# Antibody variants against FrhD

The target is coenzyme F420 hydrogenase subunit delta (FrhD) from Methanocaldococcus jannaschii.

Target sequence: MNETMKAEIESQDDELFDLTPSYLKKEIMVLACGNILFADDGFSVHVIEKLNKILTDKEKQKIALVDAGAGAPQQVLTLIDENSKTKKIIVVDVIDWGIKPGEIKIIEKDELPNPKYHRLDSHDWPLAPLLREVAEKYNIEVKVVGCQAKYISEPDVYIGLSEEVEKAVDKAVEIILRELRGD

Starting antibody Fv, numbered sequentially along each chain: VH: QVQLVQSGAEVKKPGASVKVSCKASGYRFTLYWMHWVRQAPGQGLEWMGDINPRSGGTNYAEKFQGRVTMTRDTSISTAYMELSRLRSDDTAVYYCARGYRRLWVGYFDYWGQGTTVTVSS VL: DIQMTQSPSFLSASVGDRVTITCRASQGISSYLAWYQQKPEKAPKRLIYAASMLQSGVPSRFSGSGSGTEFTLTISSLQPEDFATYYCQQWNTYPYTFGQGTKLEIK

The two are predicted to dock like this:
């Protein structure tokens, strides 16, 4: 767990006077979904840890690296409103699409499931249709960078990526950097 | 081993309510959405709604909005579906089913054994 | 709501036959389709997800194909245990909806 992200969460007293979360004050969000404790489910955490080392401090003024863990990605998205600075969201997660382990699939906004009966309040939604709904409402660019998992150990704890998914971390970082730097 | 064990069969009169339970084991209950699907005798499957056990947030099919309430108790890893103002055409087997976590939740990898609810005068 | 129409509703076949069941969506659903097998008095069992992805533990004689609005489930050589009712289900858009079912019986 990133100590900076934990400290940011623990110091939310400052947010009582400004209800806008710090990640919504930046134009680009890289949203990591998953749990490092369950083998390949930790893929996204490894991706944002590498991005954190590679991005300059100047770039980090415009780019929020958000570790949403196992339970918070919907909450992150439901706080977006018309006052948020967010222009682009890159979601990083593992997928179960039956392609080769470690293979990366890019999913665009128009390819996400189409929401029909969703509310933009604080209720939880399935993540993919919520992402599309929020992006369409606020005209936000979206990419999902999905890596086919080989092995997810839940409920057993196993820290470490399969060889195929570990190699995919560098590929995902390269793809994301091109997006972040205007390639 | 993932298991979903539902409460037993119910016989109800029109106008009553029924509350079906679904106890989950073998996985972290709060990480997977729970869905409710019913099947009338000799008929196909009908999705009723789902719940995120972490937050308690729900989505209901419009047909059931106002009559269905889905809840959970995370301390005992149990989901509940309550259907009120029962009618004879609510006679069905009611299933809980586990959805996939995070991005996509809408296909169901594990199902409960089903709970038969009979509504008769 | 997205209507899912299966064809045929009823099929009689012999062990060893190749059968194909089709599912049509009233709107495009990309690859967000699953196939389930249900035997009498049992809960459904997922066979296929994301249109073509075989669930772990499901025999390789089952396969799925299609995208958009047209999908097929194929059983290449029927076995005695395959006689059941088959359902397609879209998970693209709330409410999630199922086809009416295809009952596969022994000839």
């Amino acid at each position: 767990m990133n100590e900076t992200m934990k400290a940011e969460i623990e110091s939310q007293d400052d947010e009582l006077f400004d209800l806008t979360p710090s990640y919504l004050k930046k134009e680009i969000m890289v949203l990591a979904c998953g749990n490092i404790l369950f083998a390949d489910d930790g893929f996204s955490v490894h991706v944002i840890e590498k991005l954190n080392k590679i991005l300059t401090d100047k770039e980090k003024q415009k780019i929020a690296l958000v570790d949403a863990g196992a339970g918070a990605p919907q909450q992150v998205l439901t706080l977006i409103d018309e006052n948020s600075k967010t222009k682009k969201i890159i979601v990083v997660d593992v997928i179960d699409w039956g392609i080769k382990p470690g293979e990366i699939k890019i999913i665009e906004k128009d390819e996400l499931p189409n929401p029909k009966y969703h509310r933009l309040d604080s209720h939880d939604w399935p993540l993919a249709p919520l992402l599309r709904e929020v992006a369409e409402k606020y005209n936000i660019e979206v990419k999902v960078v999905g890596c086919q998992a080989k092995y997810i150990s839940e409920p057993d704890v196993y820290i470490g990526l399969s060889e195929e998914v570990e190699k995919a971390v560098d590929k995902a970082v390269e793809i994301i950097l091109r997006e972040l730097r205007g390639d | 081993q993932v298991q979903l064990v539902q409460s037993g069969a119910e016989v109800k009169k029109p106008g009553a309510s029924v509350k079906v339970s679904c106890k989950a084991s073998g996985y972290r209950f709060t990480l997977y959405w729970m869905h409710w699907v019913r099947q009338a005798p000799g008929q196909g499957l009908e999705w009723m709604g789902d719940i995120n056990p972490r937050s308690g947030g729900t989505n209901y099919a419009e047909k059931f909005q106002g009559r269905v309430t889905m809840t959970r108790d995370t301390s005992i890893s149990t989901a509940y579906m309550e259907l009120s103002r029962l009618r004879s055409d609510d006679t069905a087997v009611y299933y809980c089913a586990r959805g996939y976590r995070r991005l996509w939740v809408g296909y169901f990898d594990y199902w409960g054994q089903g709970t038969t609810v009979t509504v008769s005068s | 709501d997205i209507q899912m129409t299966q064809s045929p509703s009823f099929l009689s076949a012999s062990v060893g036959d190749r059968v194909t069941i089709t599912c049509r969506a009233s709107q495009g659903i990309s690859s967000y389709l699953a196939w389930y097998q249900q035997k009498p008095e049992k809960a459904p069992k997922r066979l296929i997800y994301a249109a073509s992805m075989l669930q772990s533990g499901v025999p390789s004689r089952f396969s799925g194909s299609g995208s958009g609005t047209e999908f097929t489930l194929t059983i290449s050589s029927l076995q005695p245990e395959d006689f059941a009712t088959y359902y397609c289900q879209q998970w693209n858009t709330y409410p999630y909806t199922f086809g009416q079912g295809t009952k596969l019986e022994i000839k």

All structures and outcomes here are computed, not measured, and real binding may differ.

## Asparagine in place of VH Arg54

In the starting design, the first reference, VH Arg54 in CDR-H2 rests against target Gly71. What is the predicted verdict on asparagine here?

Result: Neutral, so the reference stays. Asparagine only grazes target Ala72, which suggests that the long arginine contributes little.

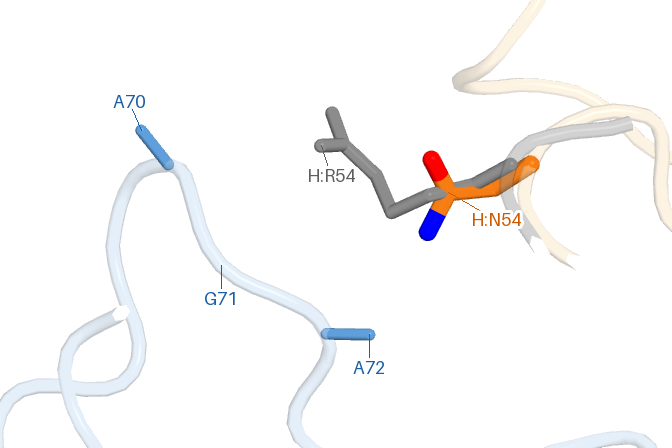
Asparagine (orange) in place of VH Arg54 (gray), with target Ala70, Gly71 and Ala72 in blue. Here and below, any dashes link polar atoms that lie close in one sampled model; the text follows the consensus of the predictions, so the two can differ.

## Asparagine in place of VH Leu31

VH Leu31 in CDR-H1 brushes target Ala70 and Glu154. With asparagine, is predicted binding stronger or weaker?

Result: Stronger, and this candidate becomes the reference. Asparagine hydrogen-bonds to target Glu154. An amide probably suits that carboxylate better than leucine, whose side chain cannot donate a hydrogen bond.

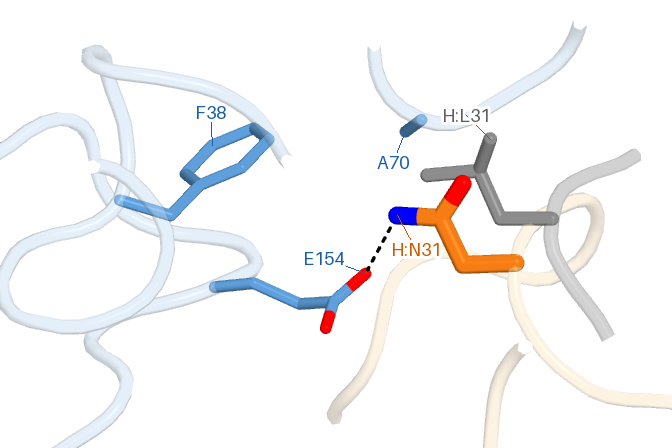
Asparagine in place of VH Leu31, with target Phe38, Ala70 and Glu154.

## Threonine in place of VH Arg28, serine in place of VH Val105

VH Arg28 in CDR-H1 lies against target Phe38 and Glu154, its backbone hydrogen-bonding to the latter. VH Val105 in CDR-H3 meets target Pro126. If I introduce threonine and serine respectively, does predicted binding go down?

Result: No, it holds steady, and neither change is kept. Threonine hydrogen-bonds to target Glu154, while serine hardly reaches target Pro126. Both changes may be mild, or their effects may cancel.

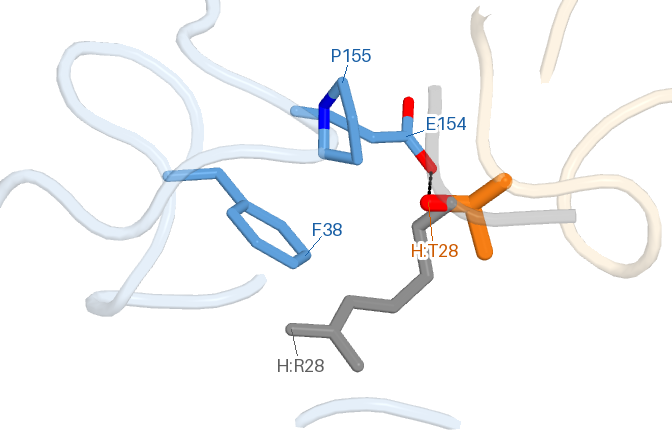
Threonine in place of VH Arg28, with target Phe38, Glu154 and Pro155.

## Asparagine in place of VH Arg28, alanine in place of VH Trp33

VH Arg28 contacts target Phe38 and Glu154, while VH Trp33, also in CDR-H1, covers target Asp124, Trp125 and Pro126. What is the computed verdict on this pair of changes?

Result: Neutral, and the reference stands. Asparagine hydrogen-bonds to target Glu154, and alanine retains only the contact with target Trp125. The antibody shifts, bringing VH Asn52 and VH Pro53 against that tryptophan, which may compensate for the missing ring.

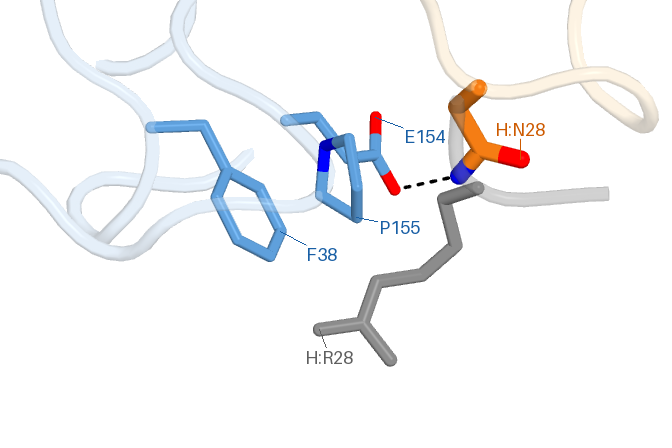
Asparagine in place of VH Arg28, with target Phe38, Glu154 and Pro155.

## Lysine in place of VH Tyr27

VH Tyr27 in CDR-H1 lightly touches target Glu154 and Pro155. Is the lysine candidate expected to bind more strongly or more weakly?

Result: Far more weakly, so it is dropped. Lysine meets target Pro155 and forms a salt bridge with target Asp156, but VH Arg28 loses its packing against target Phe38 and Glu154, and VH Tyr32 its hydrogen bond to the latter. The ring at position 27 may support the loop's shape, a role that a new salt bridge would not replace.

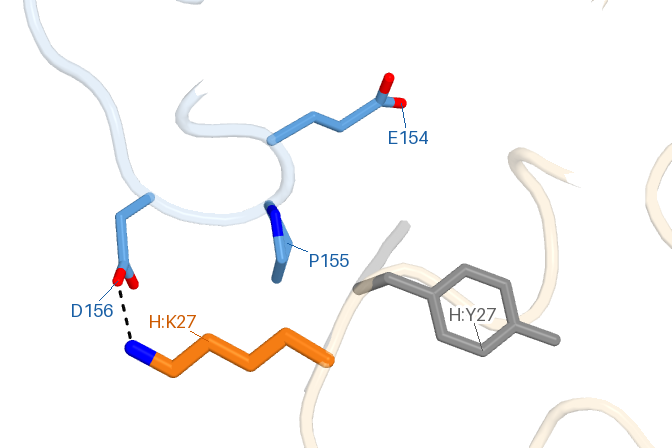
Lysine in place of VH Tyr27, with target Glu154, Pro155 and Asp156.

## Glutamine in place of VH Asn59, histidine in place of VH Tyr107

VH Asn59 in CDR-H2 hydrogen-bonds to the backbone of target Asp124, and VH Tyr107 in CDR-H3 skims target Asp96. If I make both changes, does modelled binding drop?

Result: No, it stays level, and neither is carried forward. Glutamine settles against target Tyr117 and Leu120, while histidine finds no lasting partner. The new packing may offset the lost hydrogen bond.

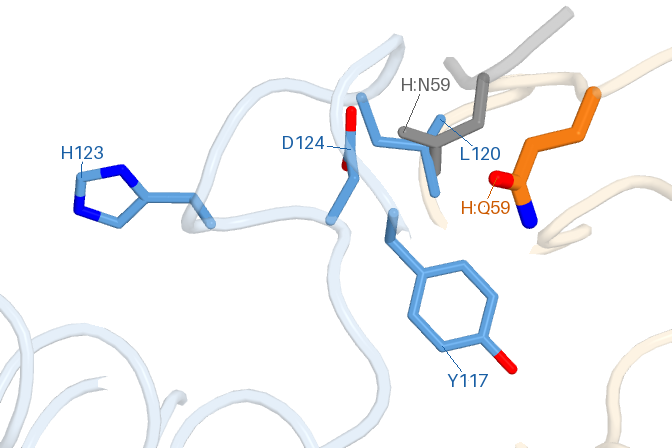
Glutamine in place of VH Asn59, with target Tyr117, Leu120, His123 and Asp124.

## Glycine in place of VL Met53

VL Met53 in CDR-L2 leans on target Trp97 and Gly98. What is the predicted verdict on glycine?

Result: Beneficial, and the change joins the reference. Glycine scarcely touches those residues, but VL Tyr49 now reaches target Gly98 and VH Trp104 reaches target Leu112. Removing the flexible methionine side chain may let other residues fit more closely.

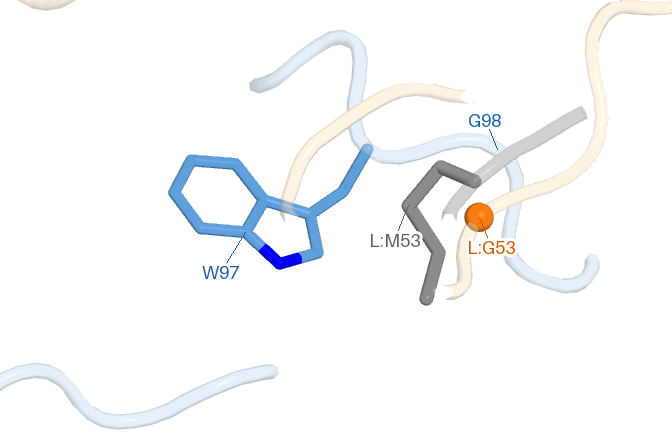
Glycine in place of VL Met53, with target Trp97 and Gly98.

## Tyrosine in place of VH Gly26

VH Gly26 in CDR-H1 makes glancing contact with target Glu154 and Pro155. Does tyrosine make computed binding stronger or weaker?

Result: Neither; it is about equal, and glycine stays. The ring makes the same faint contacts, probably because this position lies at the rim of the interface.

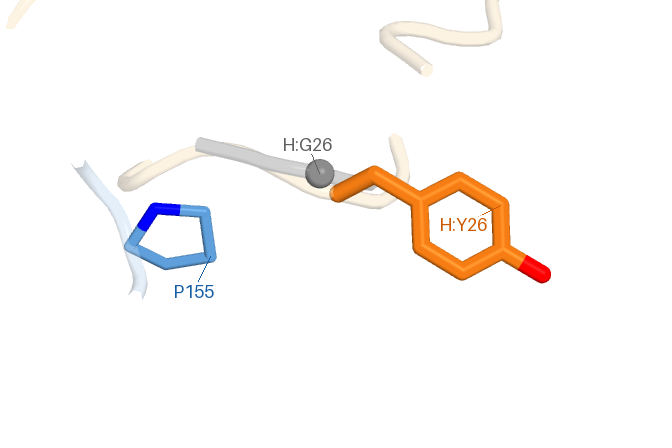
Tyrosine in place of VH Gly26, with target Pro155.

## Histidine in place of VH Arg101

VH Arg101 in CDR-H3 forms salt bridges with target Asp41 and Glu154 and lies against target Ile152. If I introduce histidine, is binding expected to fall?

Result: No, it holds, leaving the reference unchanged. Histidine sits against target Val94 and Ile95 and hydrogen-bonds to the valine's backbone. These contacts may make up for the salt bridges.

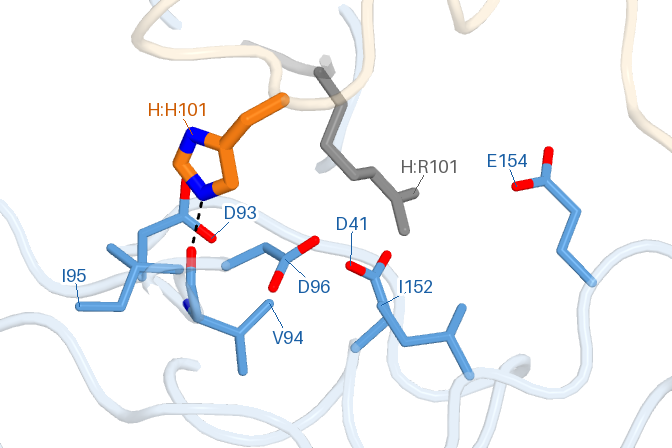
Histidine in place of VH Arg101, with target Asp41, Val94, Ile95, Ile152 and Glu154.

## Phenylalanine in place of VH Arg101

The reference still has VH Arg101 paired with target Asp41 and Glu154. What is the modelled verdict on phenylalanine?

Result: Neutral, so it is not adopted. The ring rests on target Ala70. Since a nonpolar side chain does about as well as arginine, positive charge seems dispensable here.

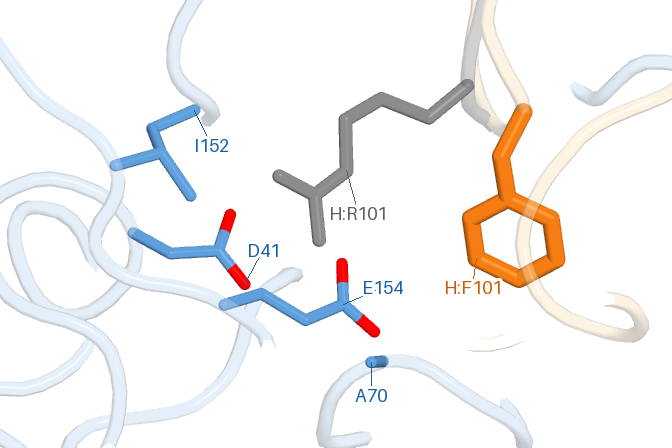
Phenylalanine in place of VH Arg101, with target Asp41, Ala70, Ile152 and Glu154.

## Tyrosine in place of VH Arg101

Tyrosine now replaces the same arginine, which bridges target Asp41 and Glu154. Is predicted binding stronger or weaker?

Result: Slightly stronger, making this candidate the reference. Tyrosine hydrogen-bonds to target Asp41. Its small advantage may come from combining a ring with a bond to that carboxylate, a pairing that arginine, histidine and phenylalanine do not provide here.

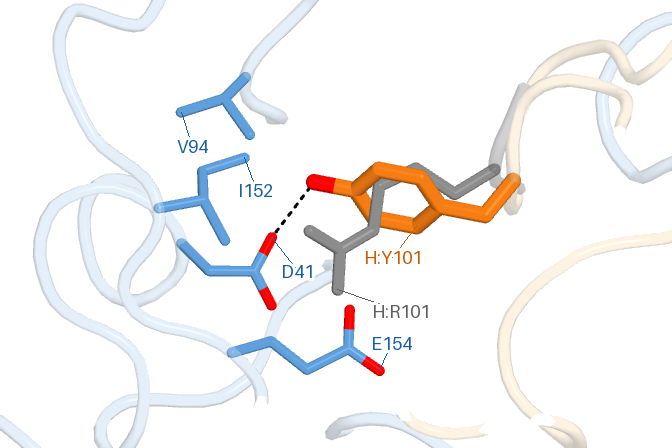
Tyrosine in place of VH Arg101, with target Asp41, Val94, Ile152 and Glu154.

## Phenylalanine in place of VH Arg102

VH Arg102 in CDR-H3 touches target Cys33, forms salt bridges with target Asp41 and Asp93, and shares a backbone hydrogen bond with target Leu127. If I introduce phenylalanine, does predicted binding go down?

Result: Yes, it drops steeply, and arginine stays. Phenylalanine merely rests against target Leu127, and the antibody shifts position. This acidic site probably needs a positive partner, which an uncharged ring cannot supply.

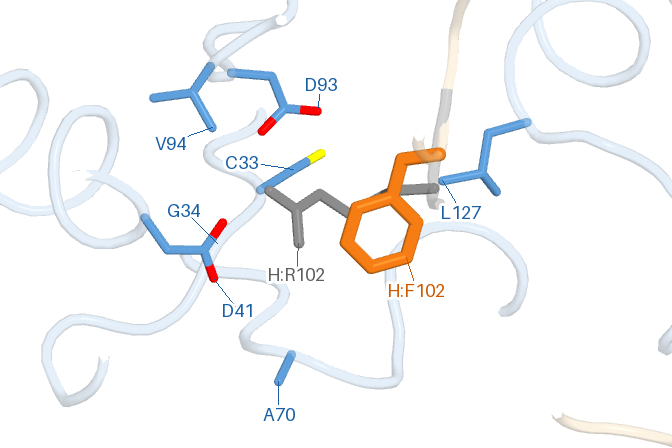
Phenylalanine in place of VH Arg102, with target Cys33, Asp41, Asp93 and Leu127.

## Valine in place of VH Gly26

In the current reference, VH Gly26 just brushes target Pro155. What is the computed verdict on valine?

Result: Neutral, so glycine remains. Valine makes no consistent contact with the target. As with tyrosine, added bulk seems to find little use at this edge.

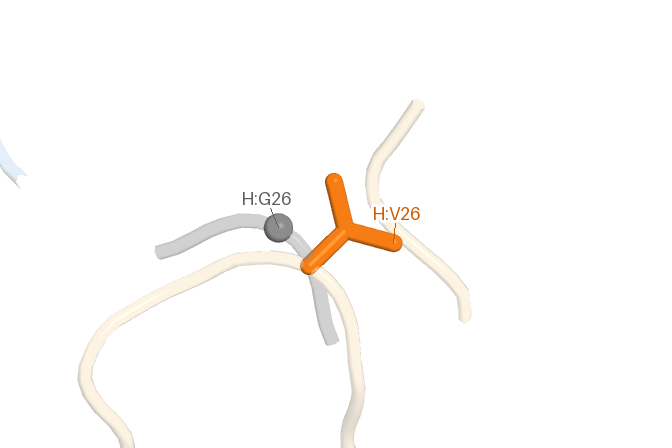
Valine in place of VH Gly26, with no target residue near enough to draw.

## Glutamine in place of VL Thr93

VL Thr93 in CDR-L3 sits against target Asn114. With glutamine, is modelled binding stronger or weaker?

Result: Slightly stronger, and the change is kept. Glutamine preserves that contact and adds a hydrogen bond to the same residue. Its longer reach and amide may explain the small gain, although VH Asn52 loses contact with target Asp124.

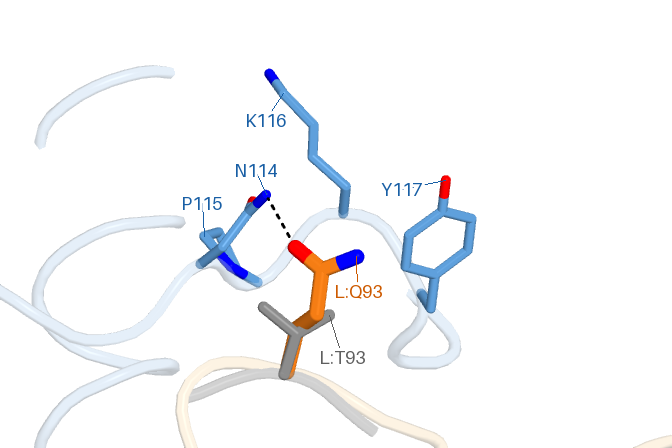
Glutamine in place of VL Thr93, with target Asn114, Pro115, Lys116 and Tyr117.

## What does this target want from a binder?

The best candidate overall carries VH Asn31, VH Tyr101, VL Gly53 and VL Gln93, and is predicted to bind far better than the starting design.

Its sequence: VH: QVQLVQSGAEVKKPGASVKVSCKASGYRFTNYWMHWVRQAPGQGLEWMGDINPRSGGTNYAEKFQGRVTMTRDTSISTAYMELSRLRSDDTAVYYCARGYYRLWVGYFDYWGQGTTVTVSS VL: DIQMTQSPSFLSASVGDRVTITCRASQGISSYLAWYQQKPEKAPKRLIYAASGLQSGVPSRFSGSGSGTEFTLTISSLQPEDFATYYCQQWNQYPYTFGQGTKLEIK

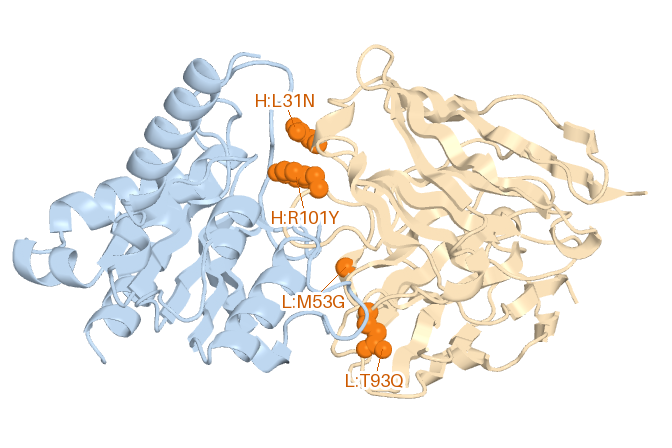
The final complex, with the target pale blue, the binder pale orange and side chains that differ from the start as orange spheres.

The predictions favor an interface built around CDR-H3, above all an arginine at VH 102 paired with target Asp41 and Asp93. Hydrophobic residues follow it: VH Leu103 against target Leu127 and Ala128, VH Trp104 against target Trp97 and Ile107, and VH Val105 against target Pro126. VL Tyr32 and VL Tyr49 also flank target Trp97, and VH Trp33 covers target Asp124 to Pro126. These packing roles are read from the modelled structure, since no candidate tests them singly.

Around that core, the predictions favor neutral hydrogen-bonding side chains: asparagine at VH 31 for target Glu154 and, by slight margins, tyrosine at VH 101 for target Asp41 and glutamine at VL 93 for target Asn114. They also prefer glycine to methionine at VL 53, while extra bulk at VH 26 brings no clear gain.

The changes they most disfavor are phenylalanine in place of VH Arg102, which removes the central charge, and lysine in place of VH Tyr27, which gains a salt bridge but appears to disturb its loop.